# A minibinder against the histidine-rich face of a DinB family protein

A histidine, clustered with others from neighbouring helices, sat at the centre of the binding site on the target, a DinB family protein from Alteromonadales. All structures and changes in binding described here were computed rather than measured.

Target sequence: MIESQLIILQQAKTYLTSVSEQQYTQIISPYFMSSAGAHMRHILDHYYAIINGLSEGLIDYDKRSRGGIIESCPQAALQSIQEISDFLNALTAHQLQQTIKLSTEISVTDKQVAIVDTSLAREIIFTGSHAVHHLATIKHIAQAQEIEVEGSLGIAPATATFLRAG

Starting binder: MKLTEELKEAAKEYGVNNEEFEETLEDFEEGRIDPWELYAMLSEVLFEYEDRFSFDSPEQANELMEMLNEVYEEEQ

The 76-residue binder met the target mainly through helix 3, helix 4 and the loop between them. Each mutant was built from the current lead and compared with it, beginning with the starting binder.

## Helix 3 and its polar contacts

Introducing isoleucine in place of Glu44 and methionine in place of Glu66 was predicted to lower binding sharply. Glu44 had hydrogen-bonded to the target's Ser34 and to the backbone of Met33 and Ser34, while Glu66 only grazed target His133. An isoleucine side chain cannot make such bonds, which may explain why the mutant could not be placed reliably.

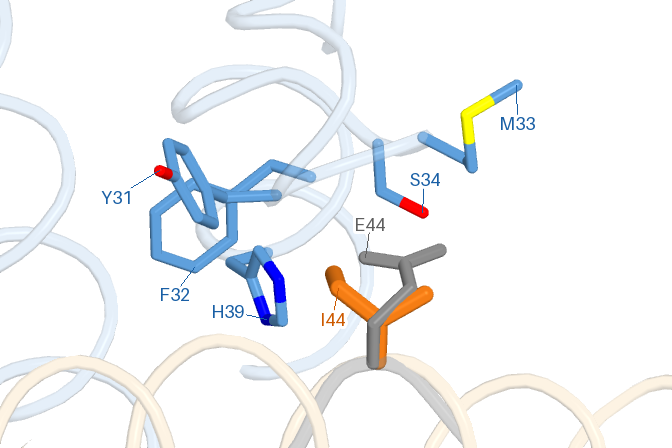
Isoleucine (orange) in place of Glu44 (gray), overlaid on the lead's pose, with target Tyr31, Phe32, Met33 and Ser34 in blue. Dashes in these pictures mark polar contacts in a single prediction; a bond that most other predictions lack is treated as absent in the text.

Following the substitution of isoleucine in place of Glu37 and asparagine in place of Asp51, the binder was predicted to bind far more weakly. Glu37 had hydrogen-bonded to target Tyr31, and Asp51 had formed salt bridges with target Arg41 and Arg64. No dependable pose emerged, and the loss of either carboxylate could have been responsible.

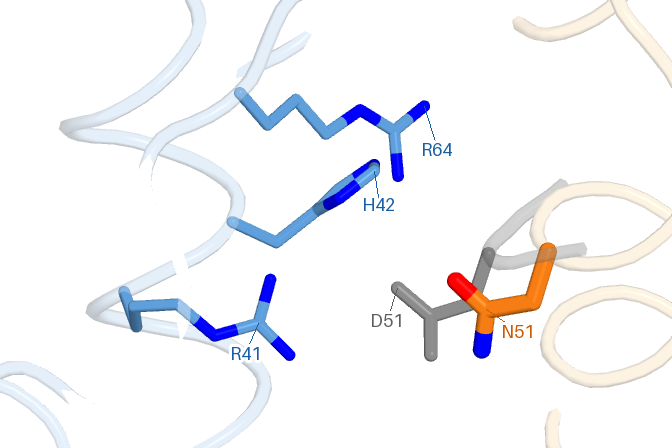
Asparagine in place of Asp51, overlaid on the lead's pose, with target Arg41, His42 and Arg64.

The binder bearing isoleucine in place of Glu44 and threonine in place of Glu66 was expected to stick far worse than the current lead. Its position on the target was again uncertain. With a different residue at binder position 66 giving a similar result, suspicion fell on the shared isoleucine, although both mutants had also lost Glu66.

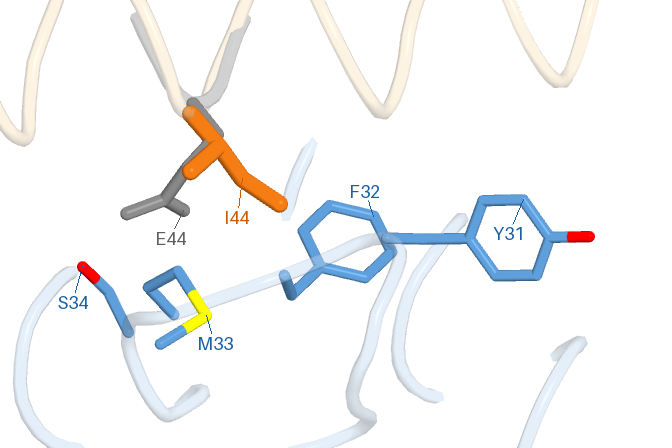
Isoleucine in place of Glu44, overlaid on the lead's pose, with target Tyr31 through Ser34.

In this binder, arginine in place of Glu44 with isoleucine in place of Phe47 greatly reduced predicted binding. Arginine reversed the charge beside the target loop, and isoleucine removed a ring that had rested against target Ser34, Ala38, His39, His42 and His134. No clear complex was obtained, and the two effects could not be separated.

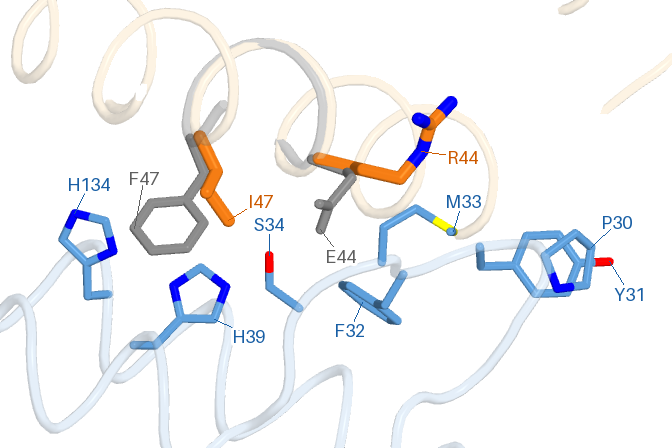
Arginine in place of Glu44 and isoleucine in place of Phe47, overlaid on the lead's pose, with target Pro30 through Ser34, His39 and His134.

## Helix 4 and the preceding loop

Consider leucine in place of Ser54 with glutamate in place of Asn69, which improved predicted binding. Leucine, like serine, only brushed target Val108. Asn69 had lacked a steady partner, whereas Glu69 lay against target His133 and hydrogen-bonded to it. That contact was the likelier source of the gain, though it was never tested alone, and binder Glu50 lost a backbone hydrogen bond to target Arg64. This mutant became the current lead.

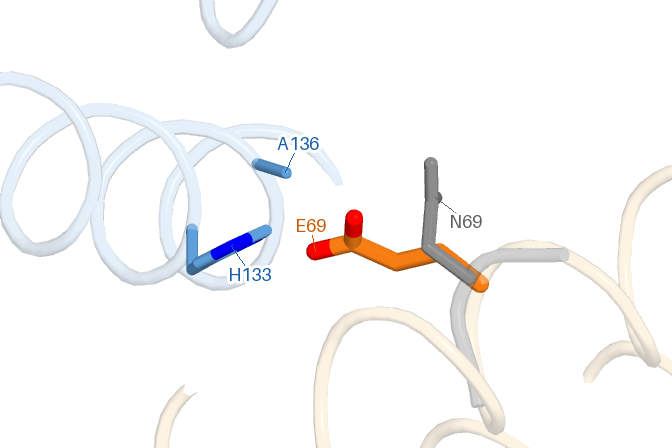
Glutamate in place of Asn69, with target His133 and Ala136.

The modelled interaction suffered in the mutant with leucine in place of Asn62. Asparagine had touched target Phe126, His130 and His133, and leucine exchanged the His130 contact for Ser129. Binder Pro58 also came away from target Tyr61. Although binder Glu59 no longer sat near the like charge of target Glu123, the altered packing apparently cost more, and Asn62 was kept.

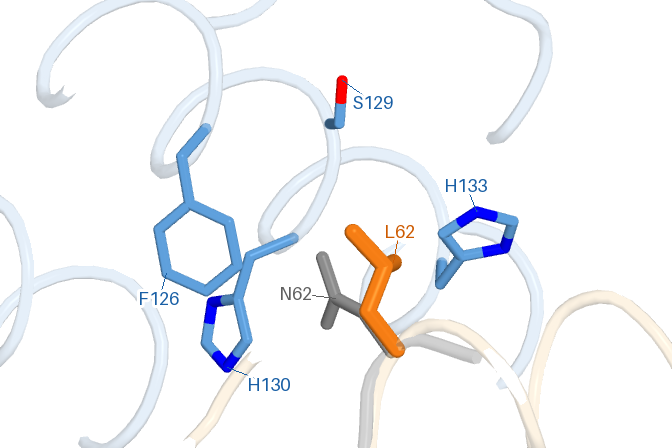
Leucine in place of Asn62, with target Phe126, Ser129, His130 and His133.

## The two ends of helix 3

Introducing glycine in place of Trp36 and glutamine in place of Asp51 lowered predicted binding severely. Trp36 had covered target Tyr31, Phe32, His140 and Ala144, while Asp51 had paired with target Arg41 and hydrogen-bonded to His42. Losing an aromatic surface at one end of the helix and a charge at the other plausibly left the mutant without a settled pose.

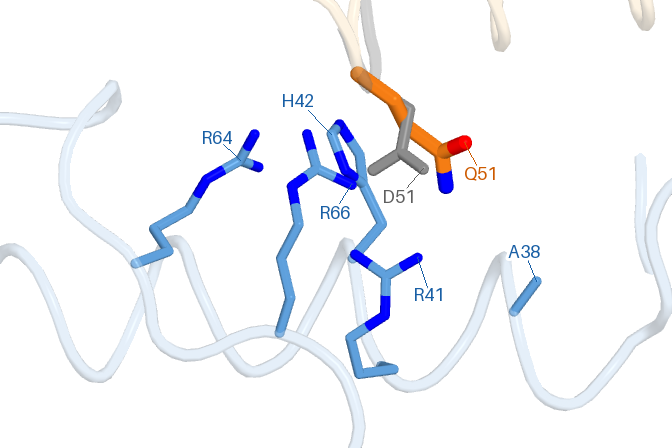
Glutamine in place of Asp51, overlaid on the lead's pose, with target Arg41, His42, Arg64 and Arg66.

Following the introduction of lysine in place of Glu20 and aspartate in place of Arg52, the binder was predicted to bind more strongly. Position 20 made no lasting contact before or after. Arg52 had made none either, but Asp52 just reached target Arg66, and the backbone bond from binder Glu50 to target Arg64 returned. A negative charge probably suited this arginine-rich patch better, though neither mutation was isolated. Both were carried forward.

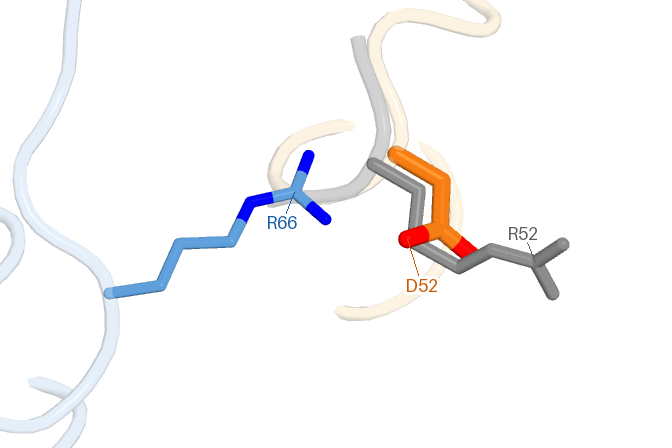
Aspartate in place of Arg52, with target Arg66.

## The histidine cluster and the neighbouring target loop

The binder bearing serine in place of Phe47 and lysine in place of Glu66 was computed to stick far worse than the current lead. Its placement was unreliable. Glu66 had only skimmed target Ser129, so the likelier cause was that serine could not fill the ring's space beside target His39, His42 and His134.

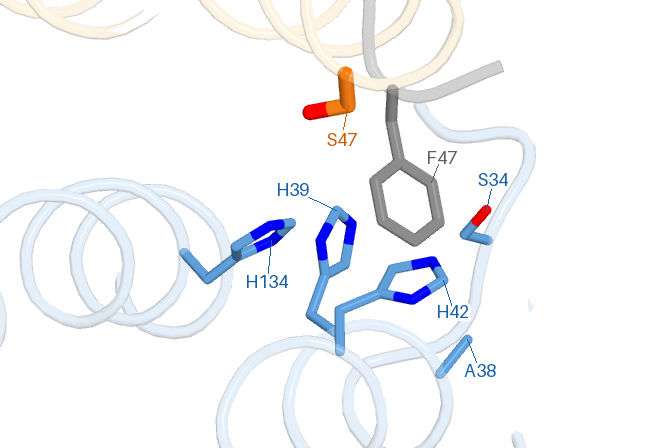
Serine in place of Phe47, with target Ser34, Ala38, His39, His42 and His134.

In this binder, glutamine in place of Glu50 drastically reduced predicted binding. Glu50 had hydrogen-bonded to target His42, His130 and His134. Glutamine is nearly the same size, but it is neutral and swaps an acceptor oxygen for a donor group. The absence of a convincing pose suggested that these histidines needed the carboxylate itself.

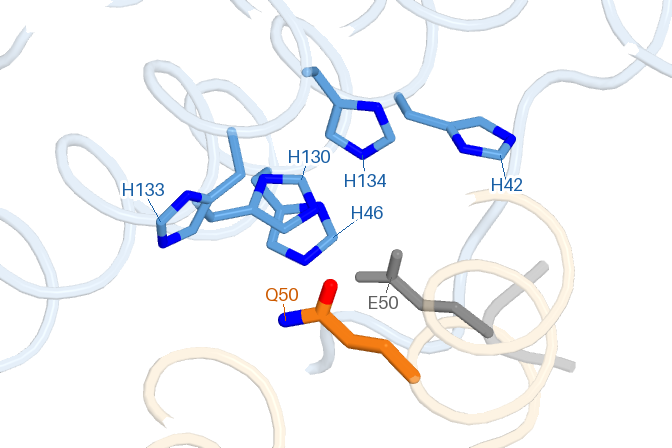
Glutamine in place of Glu50, with target His42, His46, His130, His133 and His134.

Consider aspartate in place of Glu44 with leucine in place of Met65, which improved computed binding. Asp44 gave up a hydrogen bond to target Ser34 but still touched Phe32 and Met33 and bonded to the backbone of Met33 and Ser34. Leu65 leaned on target His133 as methionine had. The contacts did not explain the gain, although shorter side chains may lose less freedom on binding. Both mutations entered the current lead.

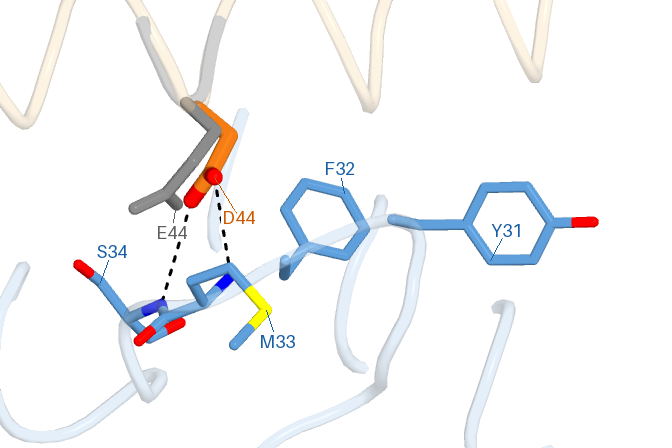
Aspartate in place of Glu44, with target Tyr31, Phe32, Met33 and Ser34.

The predicted interaction suffered badly in the mutant with phenylalanine in place of Ala40. The ring kept alanine's contacts with target Tyr31 and Phe32 and added His140. However, binder Trp36 lost its hold on target Phe32 and Gln143, and binder Glu37 lost its hydrogen bond to target Tyr31. The extra bulk seemed to crowd out its neighbours.

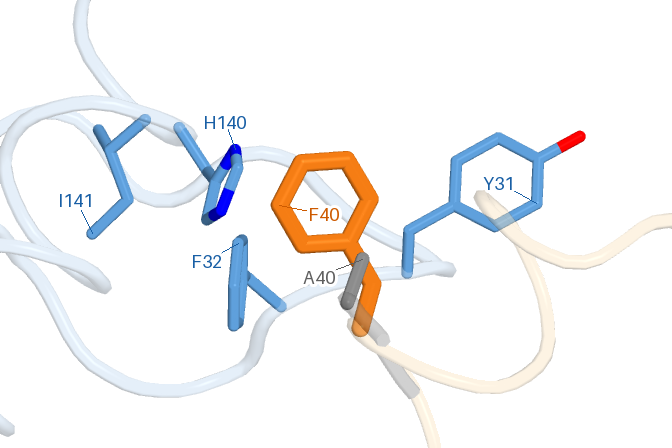
Phenylalanine in place of Ala40, with target Tyr31, Phe32, His140 and Ile141.

Introducing histidine in place of Phe47 was expected to lower binding steeply. Phenylalanine had nestled among target Ala38, His39, His42 and His134, and the mutant had no well-defined pose. Histidine is also flat and aromatic, so this single mutation suggested that the site needed a larger, less polar ring.

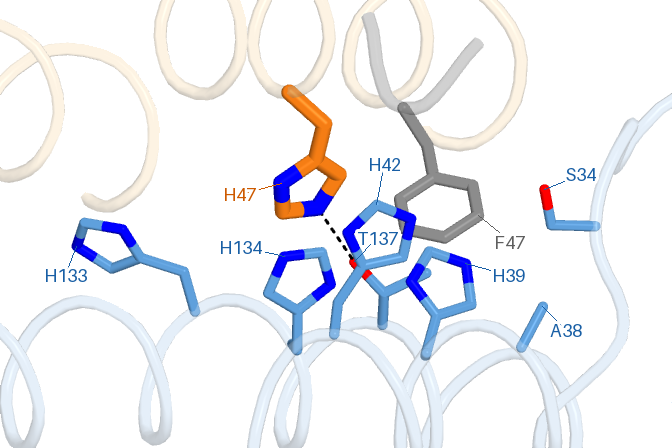
Histidine in place of Phe47, with target Ala38, His39, His42 and His134.

Following the substitution of isoleucine in place of Glu50 and glutamine in place of Glu59, the binder was modelled as binding far more weakly. No trustworthy complex resulted. Isoleucine could not hydrogen-bond to the target histidines, in keeping with the earlier sensitivity of Glu50. Glu59 had formed a salt bridge with target Arg122 in this lead, so its loss may also have mattered.

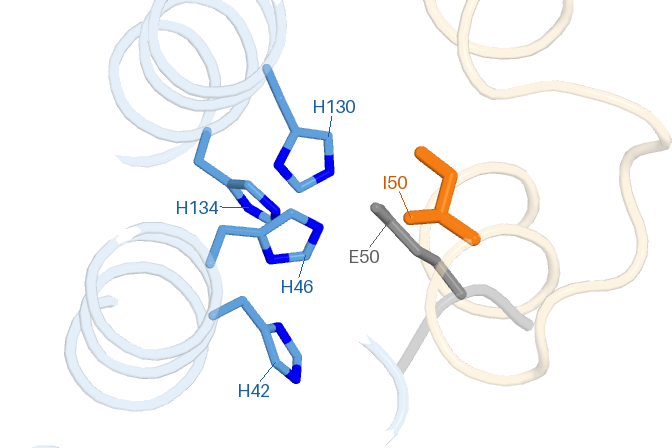
Isoleucine in place of Glu50, with target His42, His46, His130 and His134.

The binder bearing methionine in place of Asp44 and leucine in place of Asn62 was predicted to stick far worse than the current lead. It could not be positioned with any certainty. Leu62 alone had caused a milder setback in an earlier lead, so losing aspartate's bonds to the backbone of target Met33 and Ser34 probably added to the damage.

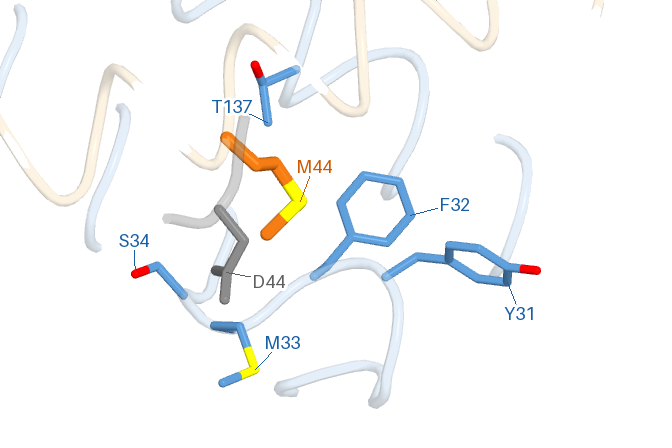
Methionine in place of Asp44, with target Tyr31 through Ser34 and Thr137.

## The loop after helix 3

In this binder, glycine in place of Phe53 boosted predicted binding. The ring had pressed against target Asp62, whereas glycine made only glancing contact with Asp62, Arg64, Glu105 and Val108. Nearby, binder Asp51 gained contact with target His42, a backbone hydrogen bond to Arg64 and a salt bridge with Arg66. A smaller, more flexible residue may have let the acidic end of helix 3 settle closer. The mutation was kept.

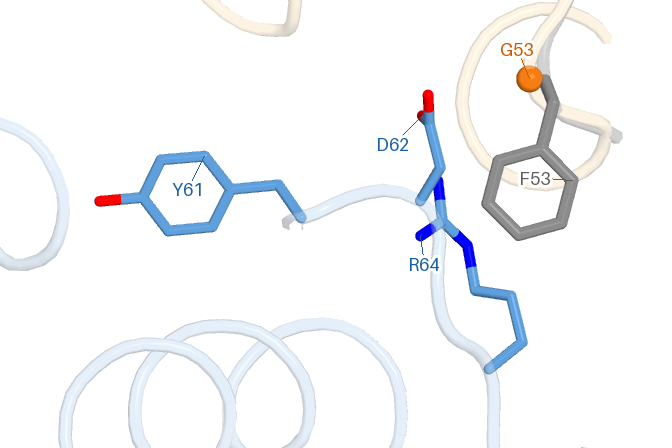
Glycine in place of Phe53, with target Tyr61, Asp62 and Arg64.

## The interface as a whole

The best design carried Lys20, Asp44, Asp52, Gly53, Leu54, Leu65 and Glu69. It was predicted to bind far better than the starting binder, and its interface was modelled with confidence.

Final binder: MKLTEELKEAAKEYGVNNEKFEETLEDFEEGRIDPWELYAMLSDVLFEYEDDGLFDSPEQANELLEMLEEVYEEEQ

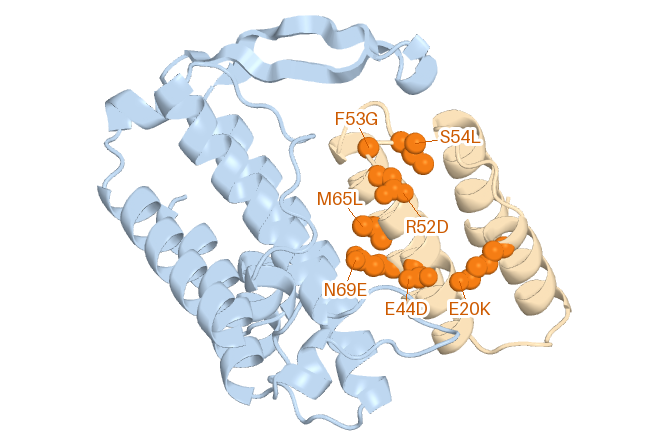
The final complex, with the target pale blue, the binder pale orange and side chains that differ from the start as orange spheres.

The predictions favored a binder anchored by helix 3, with glutamate at position 50 facing the target's histidines and phenylalanine at 47 beside it. Single mutations supported both choices. They also favored a small residue at binder position 40, glycine over phenylalanine at 53 and asparagine over leucine at 62.

Paired mutations gave less direct support for a carboxylate at binder position 44 against the backbone of target Met33 and Ser34, aspartates at 51 and 52 toward the target's arginines, tryptophan at 36 over target Tyr31 and Phe32, and glutamate at 69 beside target His133. The changes to avoid, by these predictions, were added bulk at binder position 40, a smaller or more polar side chain at 47, and loss of the negative charge at 50 and probably at 44 and 51.